# Side-chain swaps in a nanobody against a bacterial ferredoxin

The starting design was a 123-residue nanobody (VHH) that had no settled position on its target, a bacterial ferredoxin, so none of its contacts could be trusted. All structures and outcomes here were computed, and no design was judged by an experiment.

Target sequence: MAAKATILPENVSGRFSVNSECIDCDLCRQEAPANFTREKMKGYSYVSKQPANEAEQEQCEAALQTCPVDAIAKG

Starting nanobody: QVQLQESGGGLVQPGGSLRLSCAASGDISSMIKVGWYRQAPGHQRELVAVKIIKDRIVYTESVKGRFTISRDNARKMVYLQMNSLKPEDTAVYYCNARRRRYEYDYDDEYHYWGQGTQVTVSS

Structure prediction before any mutation:
């Protein structure tokens, strides 16, 4: 049985989250800069703000679709 | 539906090279990501390389500078050039293509996987 990814602790609660498979590639921060932030000490991204409007929702969706390791989930 | 078939695996000495090919049964030009994963015995499948729309490329750290991913949409092919191979690269290599996930996708039907090709790096 494969170990499952865990939700990163810095994520604020809400629709989008980043899990432990994140490889620090910065694509999500490029797609949705208002919503994803890099944790400098640990070297991954997390959701620092859930989308506040439809534009941010679309940007977070784009981040989810383009994540190279599919580390972004939508609840 | 898209079906993927890998080829080009085999036995190679350390320091050697292999080129993996992945033939798609249909159009892959609309795929969000195309890429390669690998799985060694007793390990989870891991990302090796992925080419994302807008020509972004991501490699796992252990293969950077040694492996090169490419795609040829006209021929419906994805390639992985593997140079300076190490015993740690021994694994089954899987081709993957991923289309946009829509709200009503309930399973992994937005992912398409090949059956895998064995790469063994040993003296």
């Amino acid at each position: 049985m494969a170990a499952k990814a865990t939700i990163l602790p810095e994520n604020v609660s809400g629709r989008f989250s980043v899990n432990s498979e994140c490889i620090d590639c910065d694509l999500c921060r490029q797609e949705a800069p208002a919503n994803f932030t890099r944790e400098k000490m640990k070297g991954y991204s997390y959701v620092s703000k859930q989308p506040a409007n439809e534009a941010e929702q679309e940007q977070c969706e784009a981040a989810l679709q383009t994540c190279p390791v599919d580390a972004i989930a939508k609840g | 539906q898209v079906q993927l078939q890998e080829s080009g695996g085999g036995l190679v000495q350390p320091g050697g090279s292999l080129r993996l090919s992945c033939a798609a049964s249909g159009d892959i030009s609309s795929m969000i990501k195309v890429g390669w994963y690998r799985q060694a015995p007793g390990h989870q499948r891991e990302l090796v390389a992925v080419k994302i729309i807008k020509d972004r490329i991501v490699y796992t750290e252990s293969v950077k500078g040694r492996f090169t991913i490419s795609r040829d949409n006209a021929r419906k092919m994805v390639y992985l050039q593997m140079n300076s191979l190490k015993p740690e690269d021994t694994a089954v290599y899987y081709c993957n293509a991923r289309r946009r996930r829509y709200e009503y996708d309930y399973d992994d039907e937005y992912h398409y996987w090949g059956q895998g090709t064995q790469v063994t790096v040993s003296s």

Residues are numbered sequentially along each chain, without an antibody numbering scheme. Every swap was made in the nanobody, and each design was built on and compared with the incumbent, the best design up to that point.

## Design 1: R98M and R101N

Arg98 and Arg101 in CDR3, neither with a known partner, became methionine and asparagine. The modelled interface deteriorated, and the nanobody remained unsettled. Removing positive charge may have been unhelpful against an acidic target, but there were no reliable contacts to confirm this.

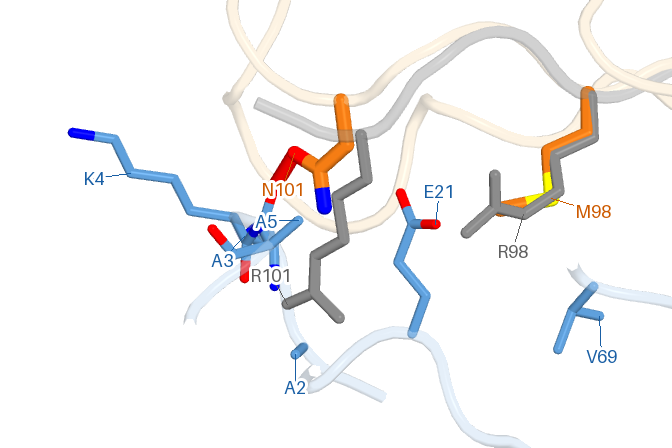
R98M and R101N with target Lys4, Glu21 and Val69, the old binder laid onto the new pose; in the close-ups, old side chains are gray, new ones orange and target residues blue. Each close-up shows one of several predicted models, with close polar atoms joined by dashes; the text goes by what most predictions agree on, which may be fewer bonds.

## Design 2: I52M and R56L

In CDR2, Ile52 became methionine and Arg56 became leucine, again with no established contacts to lose. The result was a poorer modelled interface. A more hydrophobic loop did not give the nanobody a definite placement, and the cause of the decline stayed unclear.

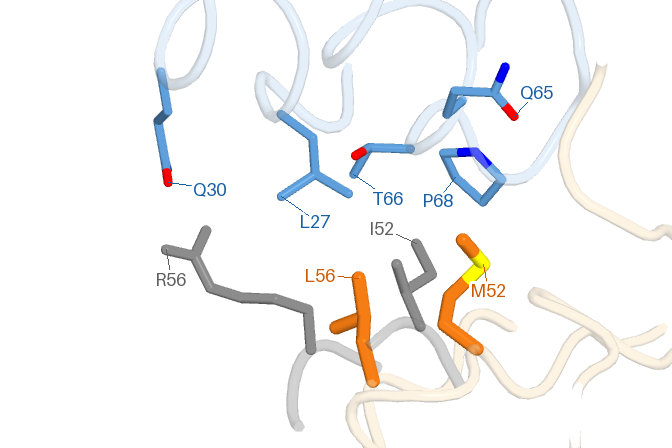
I52M and R56L with target Leu27, Gln30 and Thr66.

## Design 3: R98Y

Arg98, still without a known partner, was swapped alone for tyrosine. The modelled interface deteriorated and no dependable pose emerged. As with methionine, a neutral side chain had replaced a charged one, which suggested that the charge was useful here.

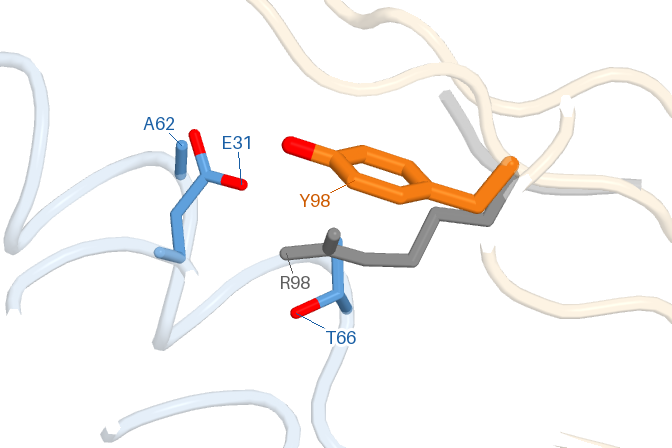
R98Y with target Glu31, Ala62 and Thr66, the old binder laid onto the new pose.

## Design 4: V50T and R100S

Val50 in CDR2 became threonine and Arg100 in CDR3 became serine; neither had a defined contact. This pair also set the modelled interface back. Both swaps introduced small hydroxyl side chains, but with the placement uncertain, neither could be blamed. The starting design remained the incumbent.

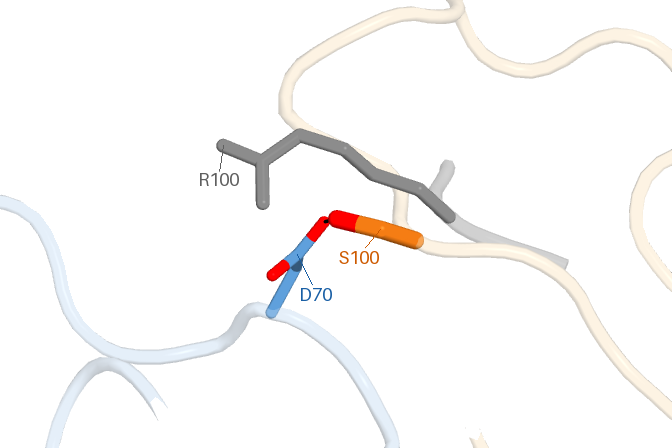
R100S with target Asp70, the old binder laid onto the new pose.

## Design 5: K33R

Lys33 in CDR1, which had no assigned contacts, became arginine. The modelled interface improved, and this design became the incumbent.

The nanobody now had a well-defined pose. Arg33 lay against a target loop, hydrogen-bonding to the backbone of Cys67, packing on Pro68 and forming a salt bridge with Asp70. Since the charge was unchanged, the gain probably came from shape: arginine's flat guanidinium group offers more hydrogen-bond donors and more packing surface than lysine's amine.

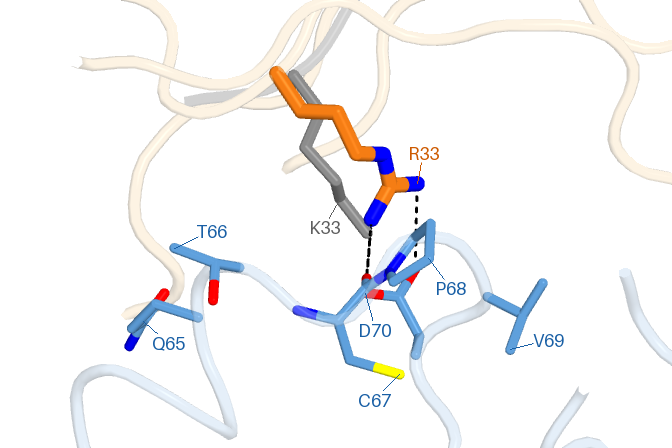
K33R with target Cys67, Pro68 and Asp70.

## Design 6: I32N

Ile32 in CDR1, which rested against target Thr66, became asparagine. The modelled interface deteriorated sharply, and the pose was no longer reliable. This single swap suggested that position 32 needed nonpolar bulk against the target helix, which a short, polar amide could not supply.

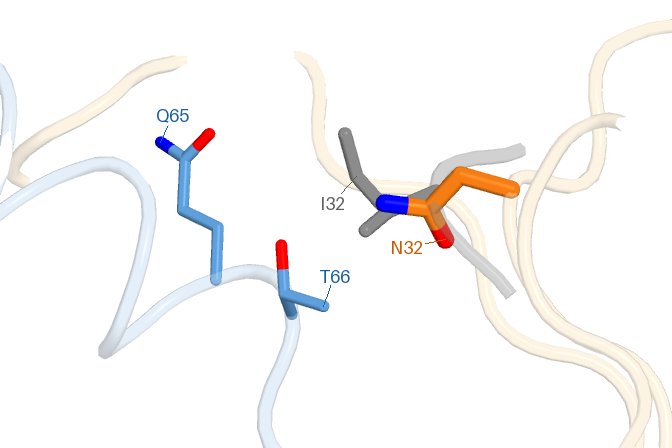
I32N with target Gln65 and Thr66.

## Design 7: R33I and R100N

Isoleucine replaced Arg33, the partner of target Cys67, Pro68 and Asp70, while asparagine replaced Arg100, which had a salt bridge to target Glu61. A large deterioration of the modelled interface followed, with no clear placement left. Neither replacement could form a salt bridge, a likely cause, although their separate costs were unknown.

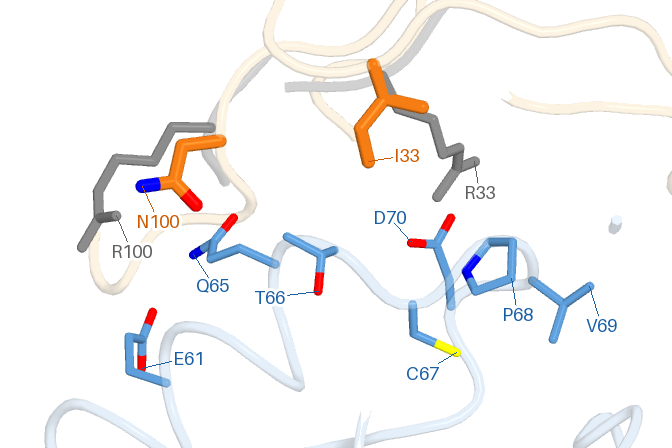
R33I and R100N with target Glu61, Cys67, Pro68 and Asp70, the variant laid onto the earlier design's pose.

## Design 8: I32M, R56K and R100E

Ile32, packed against target Thr66, became methionine. Arg56 and Arg100, salt-bridged to target Glu31 and Glu61 respectively, became lysine and glutamate. The modelled interface worsened and the pose became uncertain. Placing a negative charge near Glu61 was the most obvious suspect, but the two milder swaps could also have contributed.

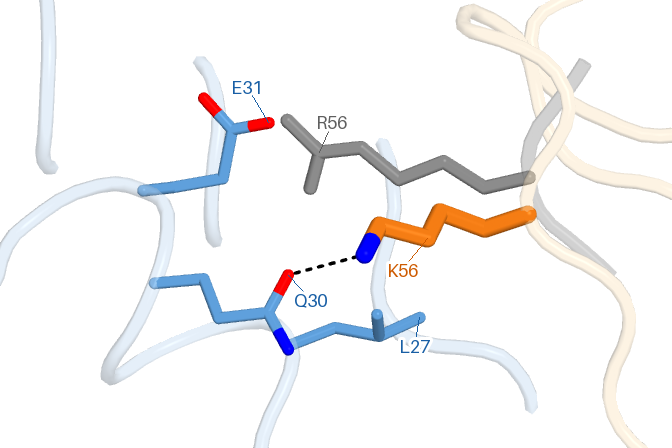
R56K with target Leu27, Gln30 and Glu31.

## Design 9: V50E and R56E

Glutamate replaced both Val50, which grazed target Pro68, and Arg56, which paired with target Glu31. The modelled interface suffered badly, and the nanobody lost its defined position. A carboxylate beside the nonpolar proline ring may have been costly, as may the loss of the salt bridge; this design could not separate the two.

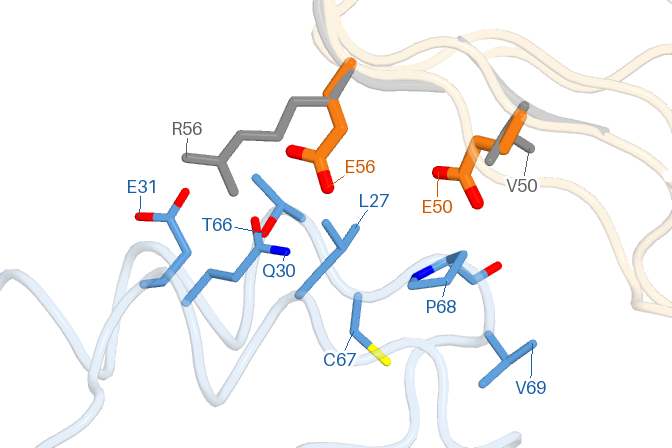
V50E and R56E with target Leu27, Glu31 and Pro68, the variant laid onto the earlier design's pose.

## Design 10: R56M and Y110K

Arg56, the partner of target Glu31, became methionine, and Tyr110 in CDR3, which had no lasting target contact, became lysine. The modelled interface deteriorated, leaving no trustworthy pose. Methionine could not keep the salt bridge, but a change in the shape of CDR3 was also possible. Design 5 remained the incumbent.

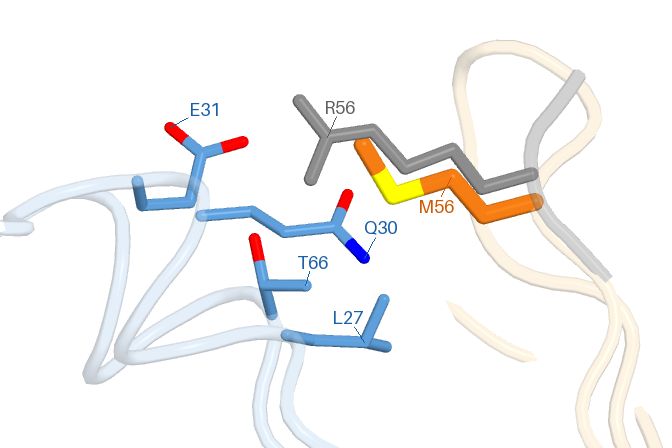
R56M with target Leu27, Gln30 and Glu31.

## Design 11: I53V and D107F

Ile53 in CDR2 became valine and Asp107 in CDR3 became phenylalanine. Neither original residue touched the target consistently. The pair improved the modelled interface and was carried forward.

The new residues made no steady contacts either, but the interface shifted around them. The nanobody's Val50 now packed on target Pro68, and its Val58 on target Cys25. Arg100 moved its salt bridge from target Glu61 to Glu58, while Arg98 lost its hydrogen bonds to target Gln65. The benefit was presumably indirect, perhaps through loop shape or the removal of a negative charge.

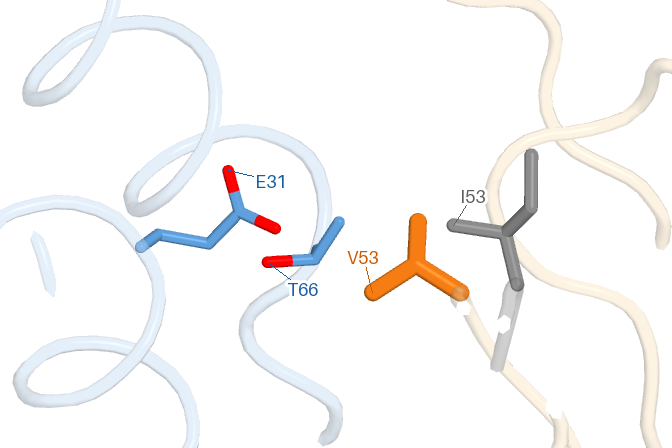
I53V with target Glu31 and Thr66, the old binder laid onto the new pose.

## Design 12: V50I, R100K and Y102K

Val50, packed on target Pro68, became isoleucine. Lysine replaced both Tyr102 in CDR3, which only brushed target Glu58, and Arg100, which held Glu58 by a salt bridge and a backbone hydrogen bond while lying along Glu61 and Ala62.

The modelled interface deteriorated severely, and no firm pose survived. Lysine may have been unable to reproduce arginine's combined bonding and packing, or isoleucine may have crowded Pro68. No swap was tested alone.

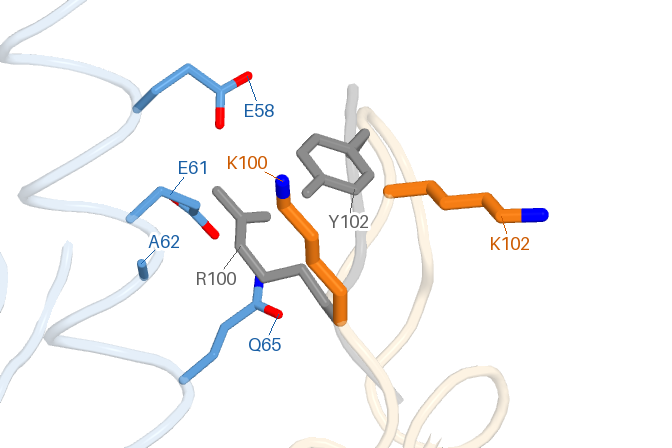
R100K and Y102K with target Glu58, Glu61 and Ala62, the variant laid onto the earlier design's pose.

## Design 13: R33K and Y102R

Arg33, still engaged with target Cys67, Pro68 and Asp70, reverted to lysine, and Tyr102, at the edge of target Glu58, became arginine. The modelled interface declined, although the pose stayed defined.

Lys33 kept the hydrogen bond and salt bridge but no longer packed on Pro68, and Arg102 found no steady partner. The nanobody's Ile32, Leu47 and Ile52 lost their packing on target Thr66, Pro68 and Leu27 respectively. New contacts elsewhere, including a salt bridge from its Glu103 to target Lys74, evidently did not compensate. Together with design 5, this suggested that arginine offered more than charge at position 33.

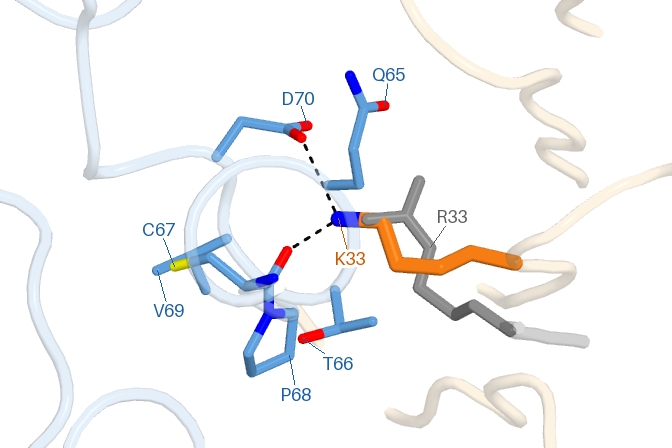
R33K with target Cys67, Pro68 and Asp70.

## Design 14: R33G, V50L and I52M

Glycine replaced Arg33 at the target's Cys67–Asp70 loop, leucine replaced Val50 on target Pro68, and methionine replaced Ile52 on target Leu27. The modelled interface was much poorer, with no convincing placement. Deleting the arginine side chain was a plausible cause, though both hydrophobic contacts had been altered as well.

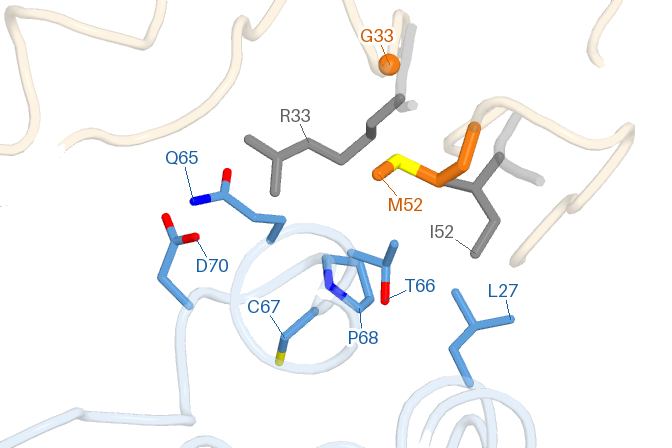
R33G and I52M with target Leu27, Cys67, Pro68 and Asp70.

## Design 15: R33Y

Arg33, with the same loop contacts, was swapped alone for tyrosine. The modelled interface deteriorated steeply and the pose dissolved. Tyrosine can pack on proline and donate a hydrogen bond, but it is rigid and uncharged, so this site apparently needed more than a large, flat side chain. Design 11 remained the incumbent.

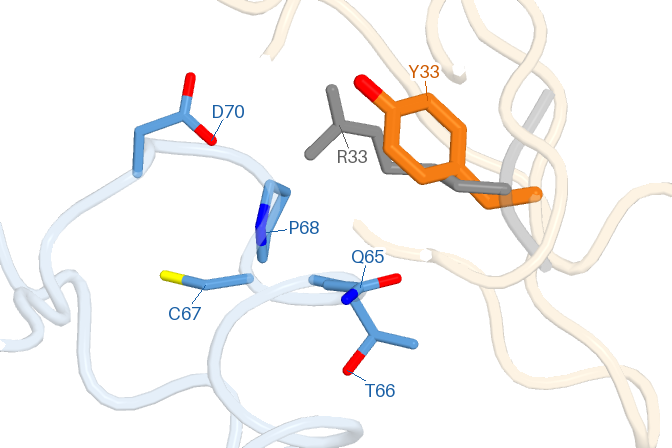
R33Y with target Cys67, Pro68 and Asp70, the variant laid onto the earlier design's pose.

## Design 16: R56E and H111D

Arg56, which by now packed on target Leu27 rather than pairing with Glu31, became glutamate. His111 in CDR3, with no steady target contact, became aspartate. The modelled interface improved greatly, making this the incumbent.

Glu56 packed on target Leu27 and Gln30, while Asp111 made no steady contact. Elsewhere in the nanobody, Lys54 formed a salt bridge with target Glu31, Ile32 reached target Ala62, and Arg98 regained a hydrogen bond to the backbone of target Gln65. Position 56 evidently did not need a positive charge in this setting. R56E had also appeared in design 9, but with a different partner swap and an earlier incumbent. Which swap drove the gain was unresolved.

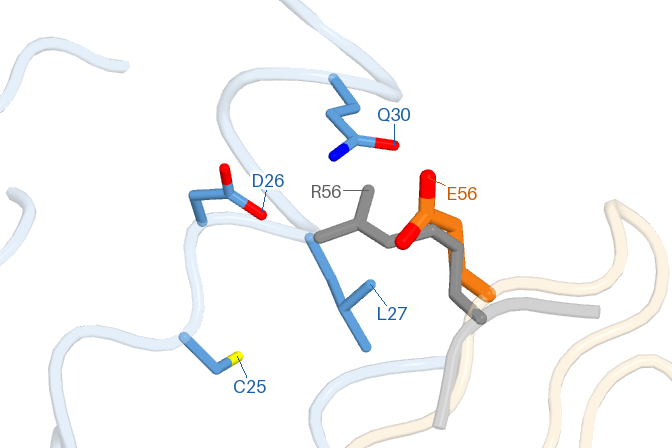
R56E with target Cys25, Asp26, Leu27 and Gln30.

## Design 17: I32F, I52A and E56R

Ile32, against target Ala62, Gln65 and Thr66, became phenylalanine. Ile52, against target Leu27 and Thr66, became alanine, and Glu56, against target Leu27 and Gln30, returned to arginine. The modelled interface improved, and these swaps were kept.

Phe32 retained the earlier packing and extended it to target Glu31, while Ala52 touched only Leu27. Arg56 kept the packing at its position and added a hydrogen bond to Gln30. The smaller residue at 52 may have made room for the ring at 32, though no design isolated this. The gain came despite the loss of the salt bridges from Arg33 to target Asp70 and from Lys54 to target Glu31, and of Arg98's packing on target Gln65.

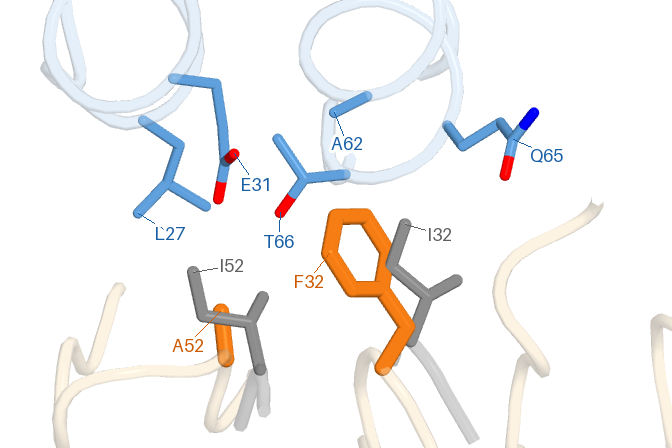
I32F and I52A with target Leu27, Glu31, Ala62, Gln65 and Thr66.

## The resulting nanobody

Design 17 was the best overall, with a confidently modelled interface far better than that of the starting design. It carried I32F, K33R, I52A, I53V, D107F and H111D.

Final nanobody: QVQLQESGGGLVQPGGSLRLSCAASGDISSMFRVGWYRQAPGHQRELVAVKAVKDRIVYTESVKGRFTISRDNARKMVYLQMNSLKPEDTAVYYCNARRRRYEYDYFDEYDYWGQGTQVTVSS

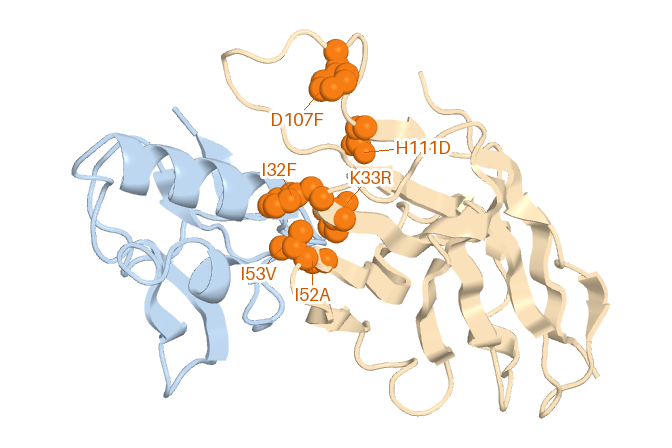
The whole final complex, with the target pale blue, the nanobody pale orange and side chains that differ from the start as orange spheres.

## What this target wants from a binder

The predictions favored arginines directed at the target's acidic side chains and exposed backbone. The evidence was clearest for Arg33, which finally hydrogen-bonded to the backbone of target Thr66 and Cys67. In CDR3, Arg98 paired with target Asp70 and Arg100 with target Glu58, while Arg98 and the backbone of Arg101 hydrogen-bonded to target Gln65.

They also favored fitted nonpolar packing. Position 32 suited isoleucine or phenylalanine against the target's Ala62–Thr66 helix. The nanobody's Leu47 and Val50 covered target Pro68, whose backbone took a hydrogen bond from framework Tyr37, and its Ala52 and Val58 lay on target Leu27. Position 56 accepted arginine or glutamate along target Leu27 and Gln30, depending on context.

The predictions argued against replacing Arg33, even with lysine, and against a small polar residue at 32. Every design that altered Arg98, Arg100 or Val50 also fared worse, although the latter two were only changed alongside other residues. Extra positive charge was not a general remedy, and swaps away from the contact surface were worth exploring, since both designs that changed position 107 or 111 improved the modelled interface.